The target is a flavodoxin-like domain-containing protein: MSNKLVAYFSASGVTAKVAETLAEAIGADIFEIEPKVPYTEADLNWMDKKARSTIEMNDPASRPEIAVKRDNMKDYDTIFVGFPIWWYVAPTIINTFLESYDLTGKTIIPFATSGGSGIGKTNERLAPSCKGAKLMDGKVFKSSVGHQELAAWVEGLGL

The starting design is a 70-residue minibinder: MSILELGIRILNIFERLFDKYGYEEKLLELFRDFVIEMVDYMEKEGLEEEPEAKEFKRIAERIFRKMFEN

Predicted starting complex, target first:
Amino acid sequence: MSNKLVAYFSASGVTAKVAETLAEAIGADIFEIEPKVPYTEADLNWMDKKARSTIEMNDPASRPEIAVKRDNMKDYDTIFVGFPIWWYVAPTIINTFLESYDLTGKTIIPFATSGGSGIGKTNERLAPSCKGAKLMDGKVFKSSVGHQELAAWVEGLGL
Amino acid sequence: MSILELGIRILNIFERLFDKYGYEEKLLELFRDFVIEMVDYMEKEGLEEEPEAKEFKRIAERIFRKMFEN
């Protein structure tokens, strides 16, 4: 059993592809952070002030519910947490995930996908949800990233 | 020039600023607020089917896709 977990939220499947490639490249277990209520196309309409994603991201305290909680989190000393960049930070469902577990002594490593933005203020927004853990700097990847680049990135982290 | 045509010109300015300076947080917030207000205006005035309204939404969606494509 790997001591590493790749946990990810993906709205359109782009982040899921990167997460799957990462998990395969480093031999990690994988877990989808699945919203209890799936996002619809209307929910993801960033031009609509009433859209669910717009409302959630305007409220940093929002905590969308997760469908399934992972039972064996104690087995992992390192958790890679993957997500799309929404408005310069992680979606607040990532805070829901992190707050659902005792992360004491674990290393948390964000990774993200975006259309062109960087990682932004993601670590600042995630840090309150990572009590007792080491929150490392995150990295943004293109959806086309391959096994070699991801493996090299992880090797460079000095875990 | 209509408010919608002015809105399109403002979108193009935002896109150029993003291309040159990146996605600076306050610029992003202003862009979001601008797009939301313009779409709300279109709905309230019944302008959604006007060519300029469709063009505005198409450009805004392109810019958002560059930011949020994932």

The site is mostly loops. One target loop carries W46, M47 and K49, another the aromatic run W86, W87 and Y88, and a third the small residues S114, G115, G116 and S117. The binder meets them with its second and third helices and nearby loops.

Each step mutates the parent, meaning the best design so far. All structures here are models of the complex, and all binding outcomes are predictions from those models rather than measurements.

The first step is E61→I/F64→V, and predicted binding holds steady. On binder helix 3, I61 rests against target M47, which the glutamate only grazed. V64 keeps target W46 but loses the phenylalanine's contacts with M47 and W87. A gain may be offsetting a loss, and the parent stays.

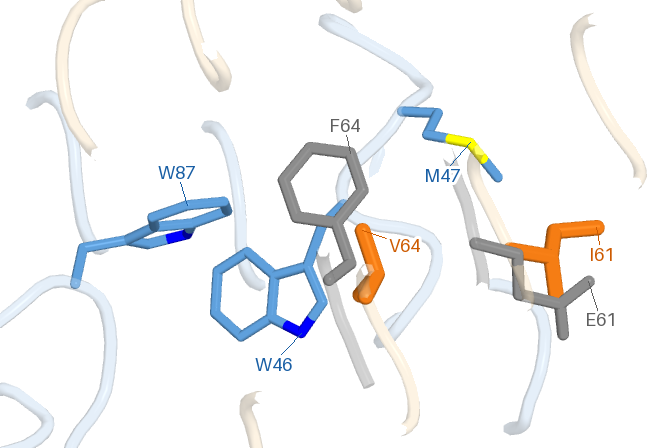
E61→I/F64→V beside target W46, M47 and W87, with old side chains in gray, new ones in orange and target residues in blue. These views use one predicted model apiece and draw its polar contacts as dashes; only those that persist from model to model count as bonds in the text.

As far as predicted binding goes, E24→V/E61→K is neutral. Binder position 24 sits in a loop and makes no lasting target contact as either residue. K61 lies against target M47, presumably through the hydrocarbon part of its side chain, but the pair earns no place in the parent.

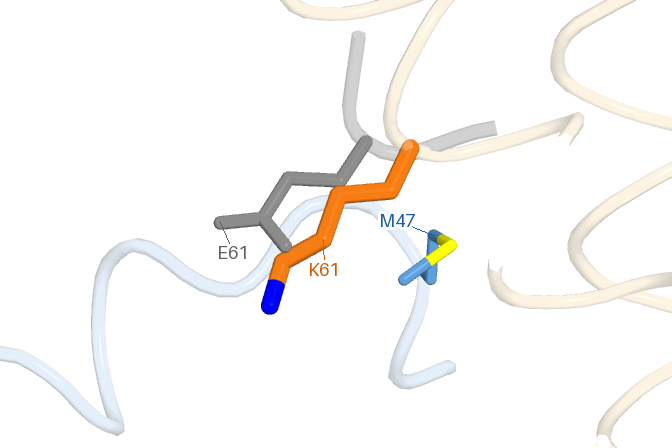
E61→K next to target M47.

With V39→L/F64→V, the binder is predicted to hold the target more loosely. In the parent, V39 on helix 2 skims target M47, while F64 touches target W46, M47 and W87. The mutant has no reliably modeled placement, so there are no new contacts to explain the drop.

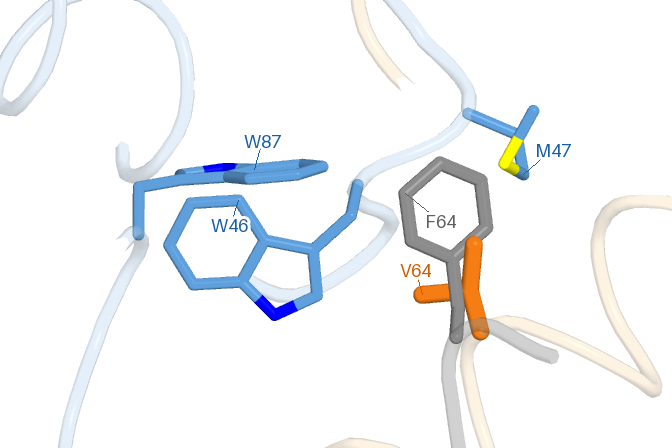
F64→V with target W46, M47 and W87.

The predicted verdict on V39→G is no real change. Glycine, like valine, only brushes target M47. Binder F56 picks up that methionine while binder I36 lets go of target K49. The valine side chain seems to contribute little here, though it stays in the parent.

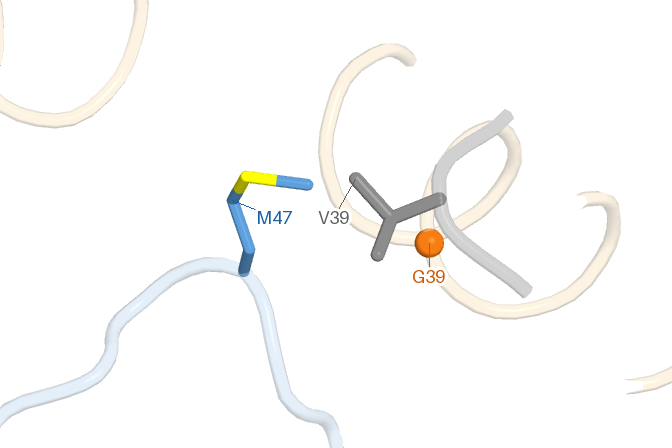
V39→G near target M47.

For modeled binding, F64→Y is beneficial, and it joins the parent. The helix 3 ring still lies against target W46 and W87 but leaves M47, which binder A60 now meets. Tyrosine keeps a broad aromatic face for the tryptophans, and its hydroxyl may favor a different seating of the ring. No hydrogen bond from that hydroxyl to the target appears, so the reason is uncertain.

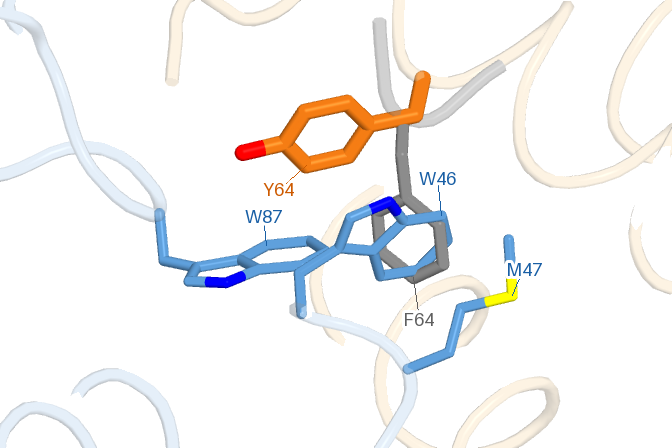
F64→Y among target W46, M47 and W87.

Y64→Q is expected to bind more loosely than the new parent. Where tyrosine pressed on target W46 and W87, glutamine hardly reaches them, and binder F31 and V35 lose target W46 too. A flexible amide is probably a poor substitute for a ring against these large, flat side chains.

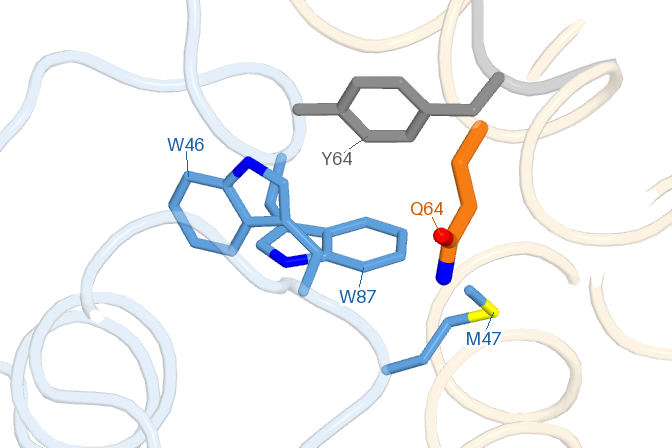
Y64→Q facing target W46, M47 and W87.

For L28→S/E29→L, the verdict is a large improvement in predicted binding. Both positions lie on binder helix 2. S28 keeps the leucine's contact with target Y88 and adds a hydrogen bond to it. L29 settles against target W87 and Y88, where the glutamate had no steady partner.

The pair plausibly suits both sides of tyrosine's chemistry, offering a polar partner and a greasy surface. Neither mutation is tested alone, so they share the credit, and both carry forward.

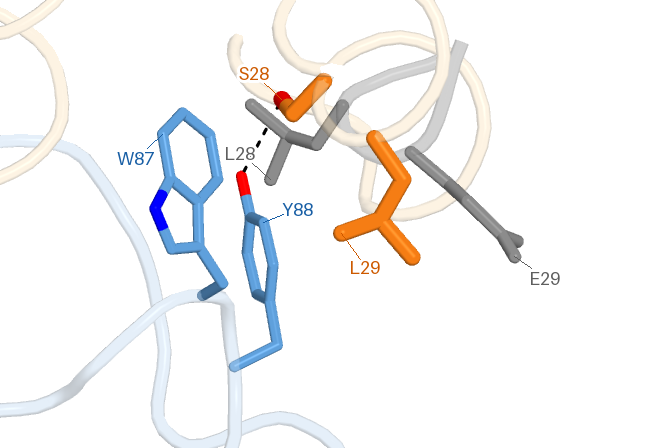
L28→S/E29→L alongside target W87 and Y88.

In terms of predicted binding, K57→V/Y64→F is strongly detrimental. On binder helix 3, the short V57 nearly loses target M47, which lysine reached. F64 touches target W46, M47 and W87, but binder F31 comes away from both tryptophans. The result agrees with the earlier preference for tyrosine, although the size of the loss cannot be assigned to either mutation.

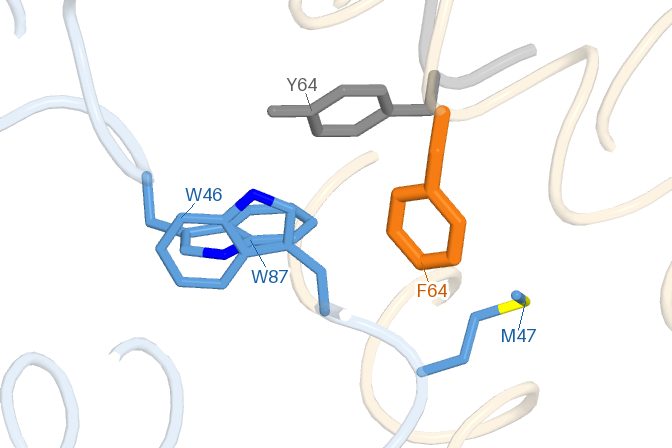
Y64→F with target W46, M47 and W87.

With S2→N/E61→K, the modeled grip is looser than the parent's. Binder position 2 has no steady target contact before or after. In this parent, E61 hydrogen-bonds to target W46, and lysine trades that bond for contact with target M47. That may be why E61→K was tolerated in an earlier pair, when there was no such bond to lose.

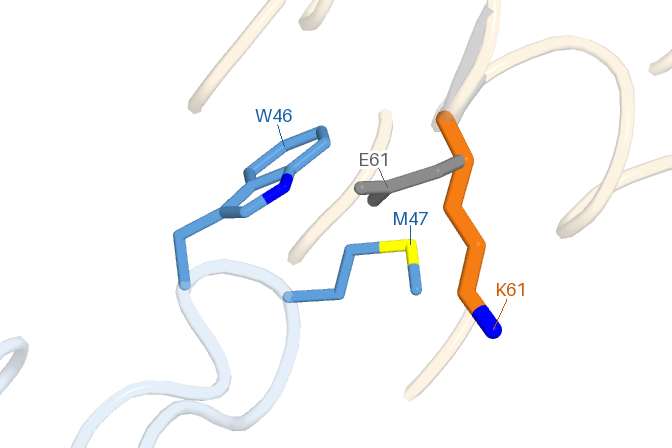
E61→K beside target W46 and M47.

The computed verdict on M67→N is weaker binding. At the end of binder helix 3, methionine leans on target W87 while its backbone hydrogen-bonds to target G116 and S117. Asparagine retains only the bond to G116. The long nonpolar side chain likely helps hold the binder's backbone against this loop, so M67 stays.

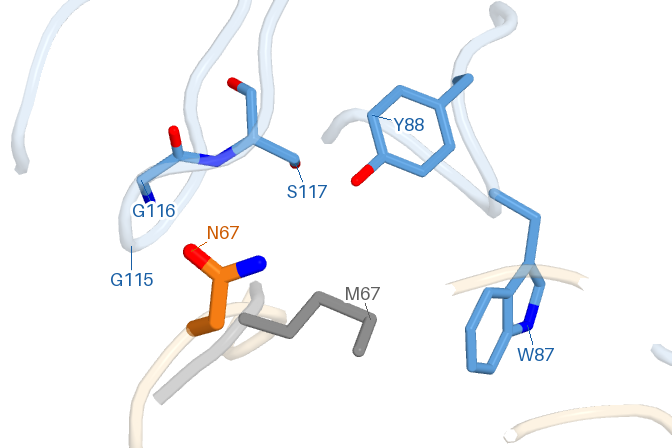
M67→N with target W87, Y88, G115, G116 and S117.

As for predicted affinity, Y64→H is detrimental. Histidine touches target W46 and W87 just as tyrosine does, so the contacts alone do not explain the loss. Its smaller, more polar ring may simply cover the tryptophans less well.

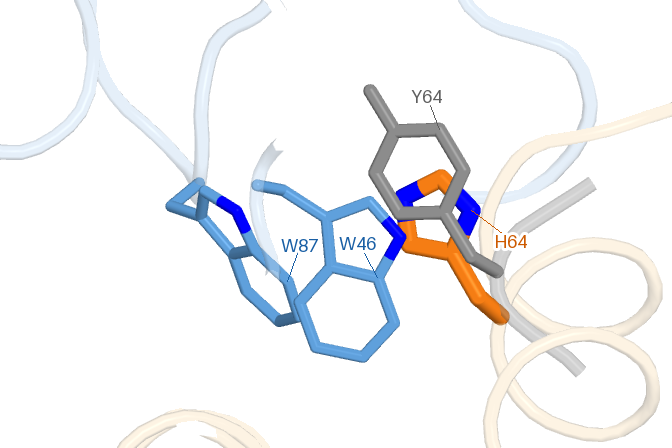
Y64→H next to target W46 and W87.

R32→T/K66→H is predicted to bind much more loosely. On binder helix 2, T32 still meets target W46 and W87, as arginine did. On helix 3, H66 loses the lysine's backbone hydrogen bond to target G116. Binder F31 and Y64 also part from target W87, suggesting a wider disturbance that either mutation could cause.

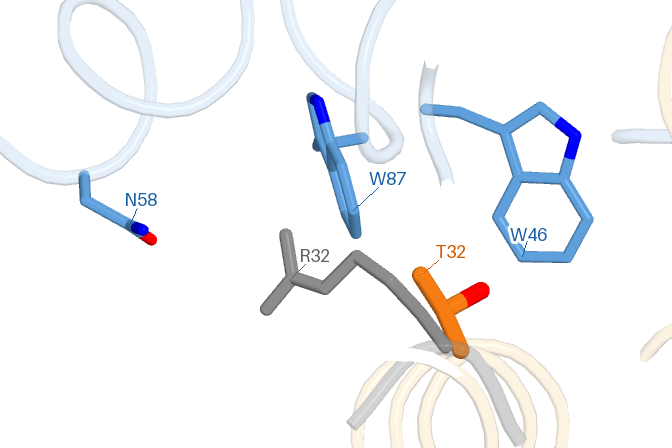
R32→T near target W46, N58 and W87.

For R32→Y alone, the verdict is a large fall in predicted binding. Tyrosine keeps target W46 and W87 and even adds Y88, yet binder F31, Y64 and M67 all lose target W87. Arginine may fit beside that tryptophan in a way that lets its neighbors reach it too. A residue can gain contacts while the interface as a whole suffers.

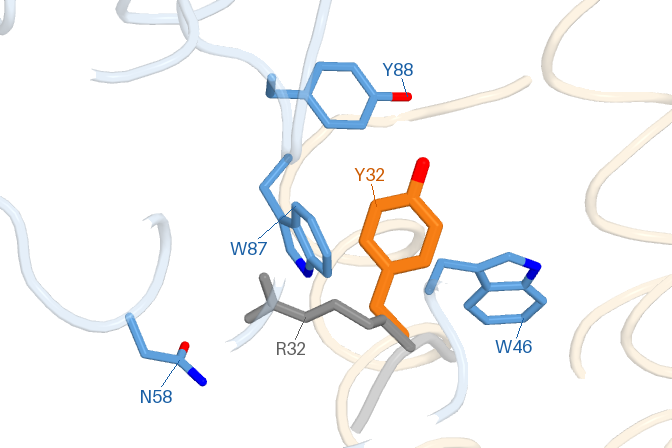
R32→Y among target W46, N58, W87 and Y88.

As far as modeled binding goes, V39→Q is neutral, and the parent is kept. Binder V39 now rests on target M47, and glutamine does the same. Together with the glycine result, this suggests a position that tolerates quite different side chains.

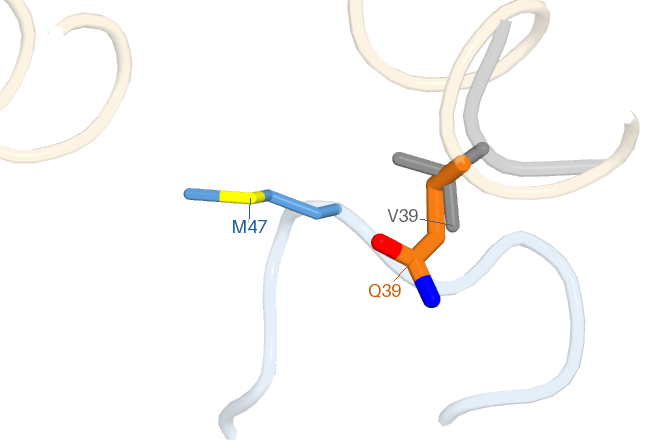
V39→Q beside target M47.

With E25→F, the binder is expected to hold on less tightly. This helix 2 position keeps target Y88 and gains contact with target K121, but binder Y23 and M67 lose their links to target G116. The bulky ring may nudge the binder off that loop. It also removes a negative charge near the target lysine, a salt bridge partner in the starting design.

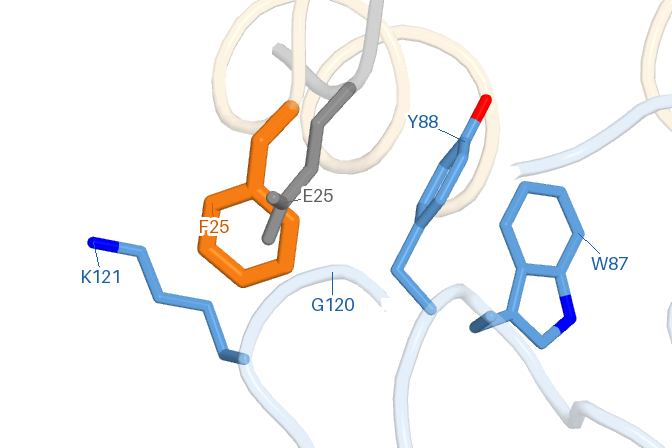
E25→F with target W87, Y88, G120 and K121.

The predicted verdict on E69→I is improved binding, and the mutation is kept. In the binder's tail, glutamate only skimmed target G115, whereas isoleucine nestles against target V14, S114 and G115. A branched hydrocarbon probably suits the valine and the adjoining loop better than a charge that prefers water.

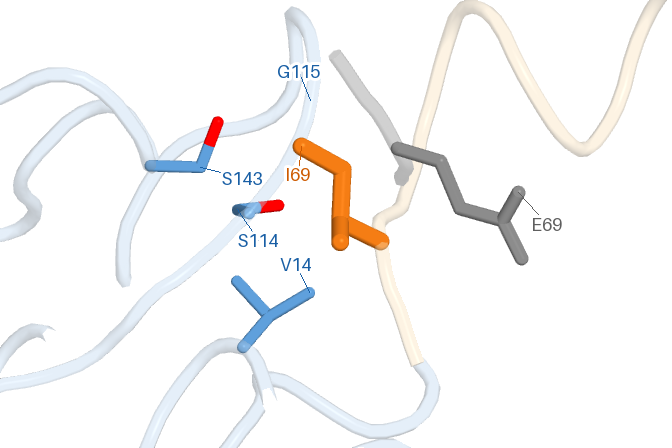
E69→I near target V14, S114, G115 and S143.

The best design of the series carries L28→S/E29→L/F64→Y/E69→I. It has a confidently modeled interface and ranks far above the start in predicted binding.

Its sequence is: MSILELGIRILNIFERLFDKYGYEEKLSLLFRDFVIEMVDYMEKEGLEEEPEAKEFKRIAERIYRKMFIN

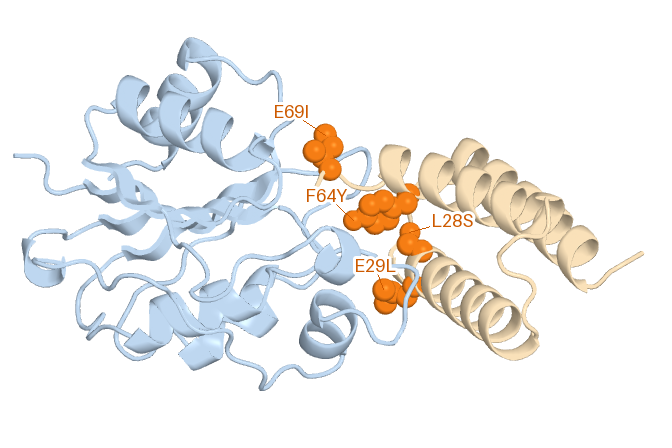
The whole final complex, with the target in pale blue, the binder in pale orange and side chains that differ from the start as orange spheres.

The predictions favor a binder that fits closely around target W46, W87 and Y88. On binder helix 2, that means a small hydrogen-bonding serine at 28 paired with a nonpolar leucine at 29, and arginine at 32, with F31 also reaching the tryptophans. On helix 3, they favor tyrosine at 64, methionine at 67 and probably a hydrogen-bond acceptor such as glutamate at 61.

Around that core, the models favor keeping the backbone of binder residues 66 and 67 against the target's glycine-rich loop, a glutamate at binder position 25 near target K121, and a hydrophobic side chain at binder position 69 beside target V14. Binder position 39 is more forgiving, accepting glycine or glutamine.

The binder changes they disfavor are glutamine or histidine at 64, asparagine at 67, phenylalanine at 25 and tyrosine at 32. Even on such an aromatic site, an extra ring can lower predicted binding when its neighbors lose their hold.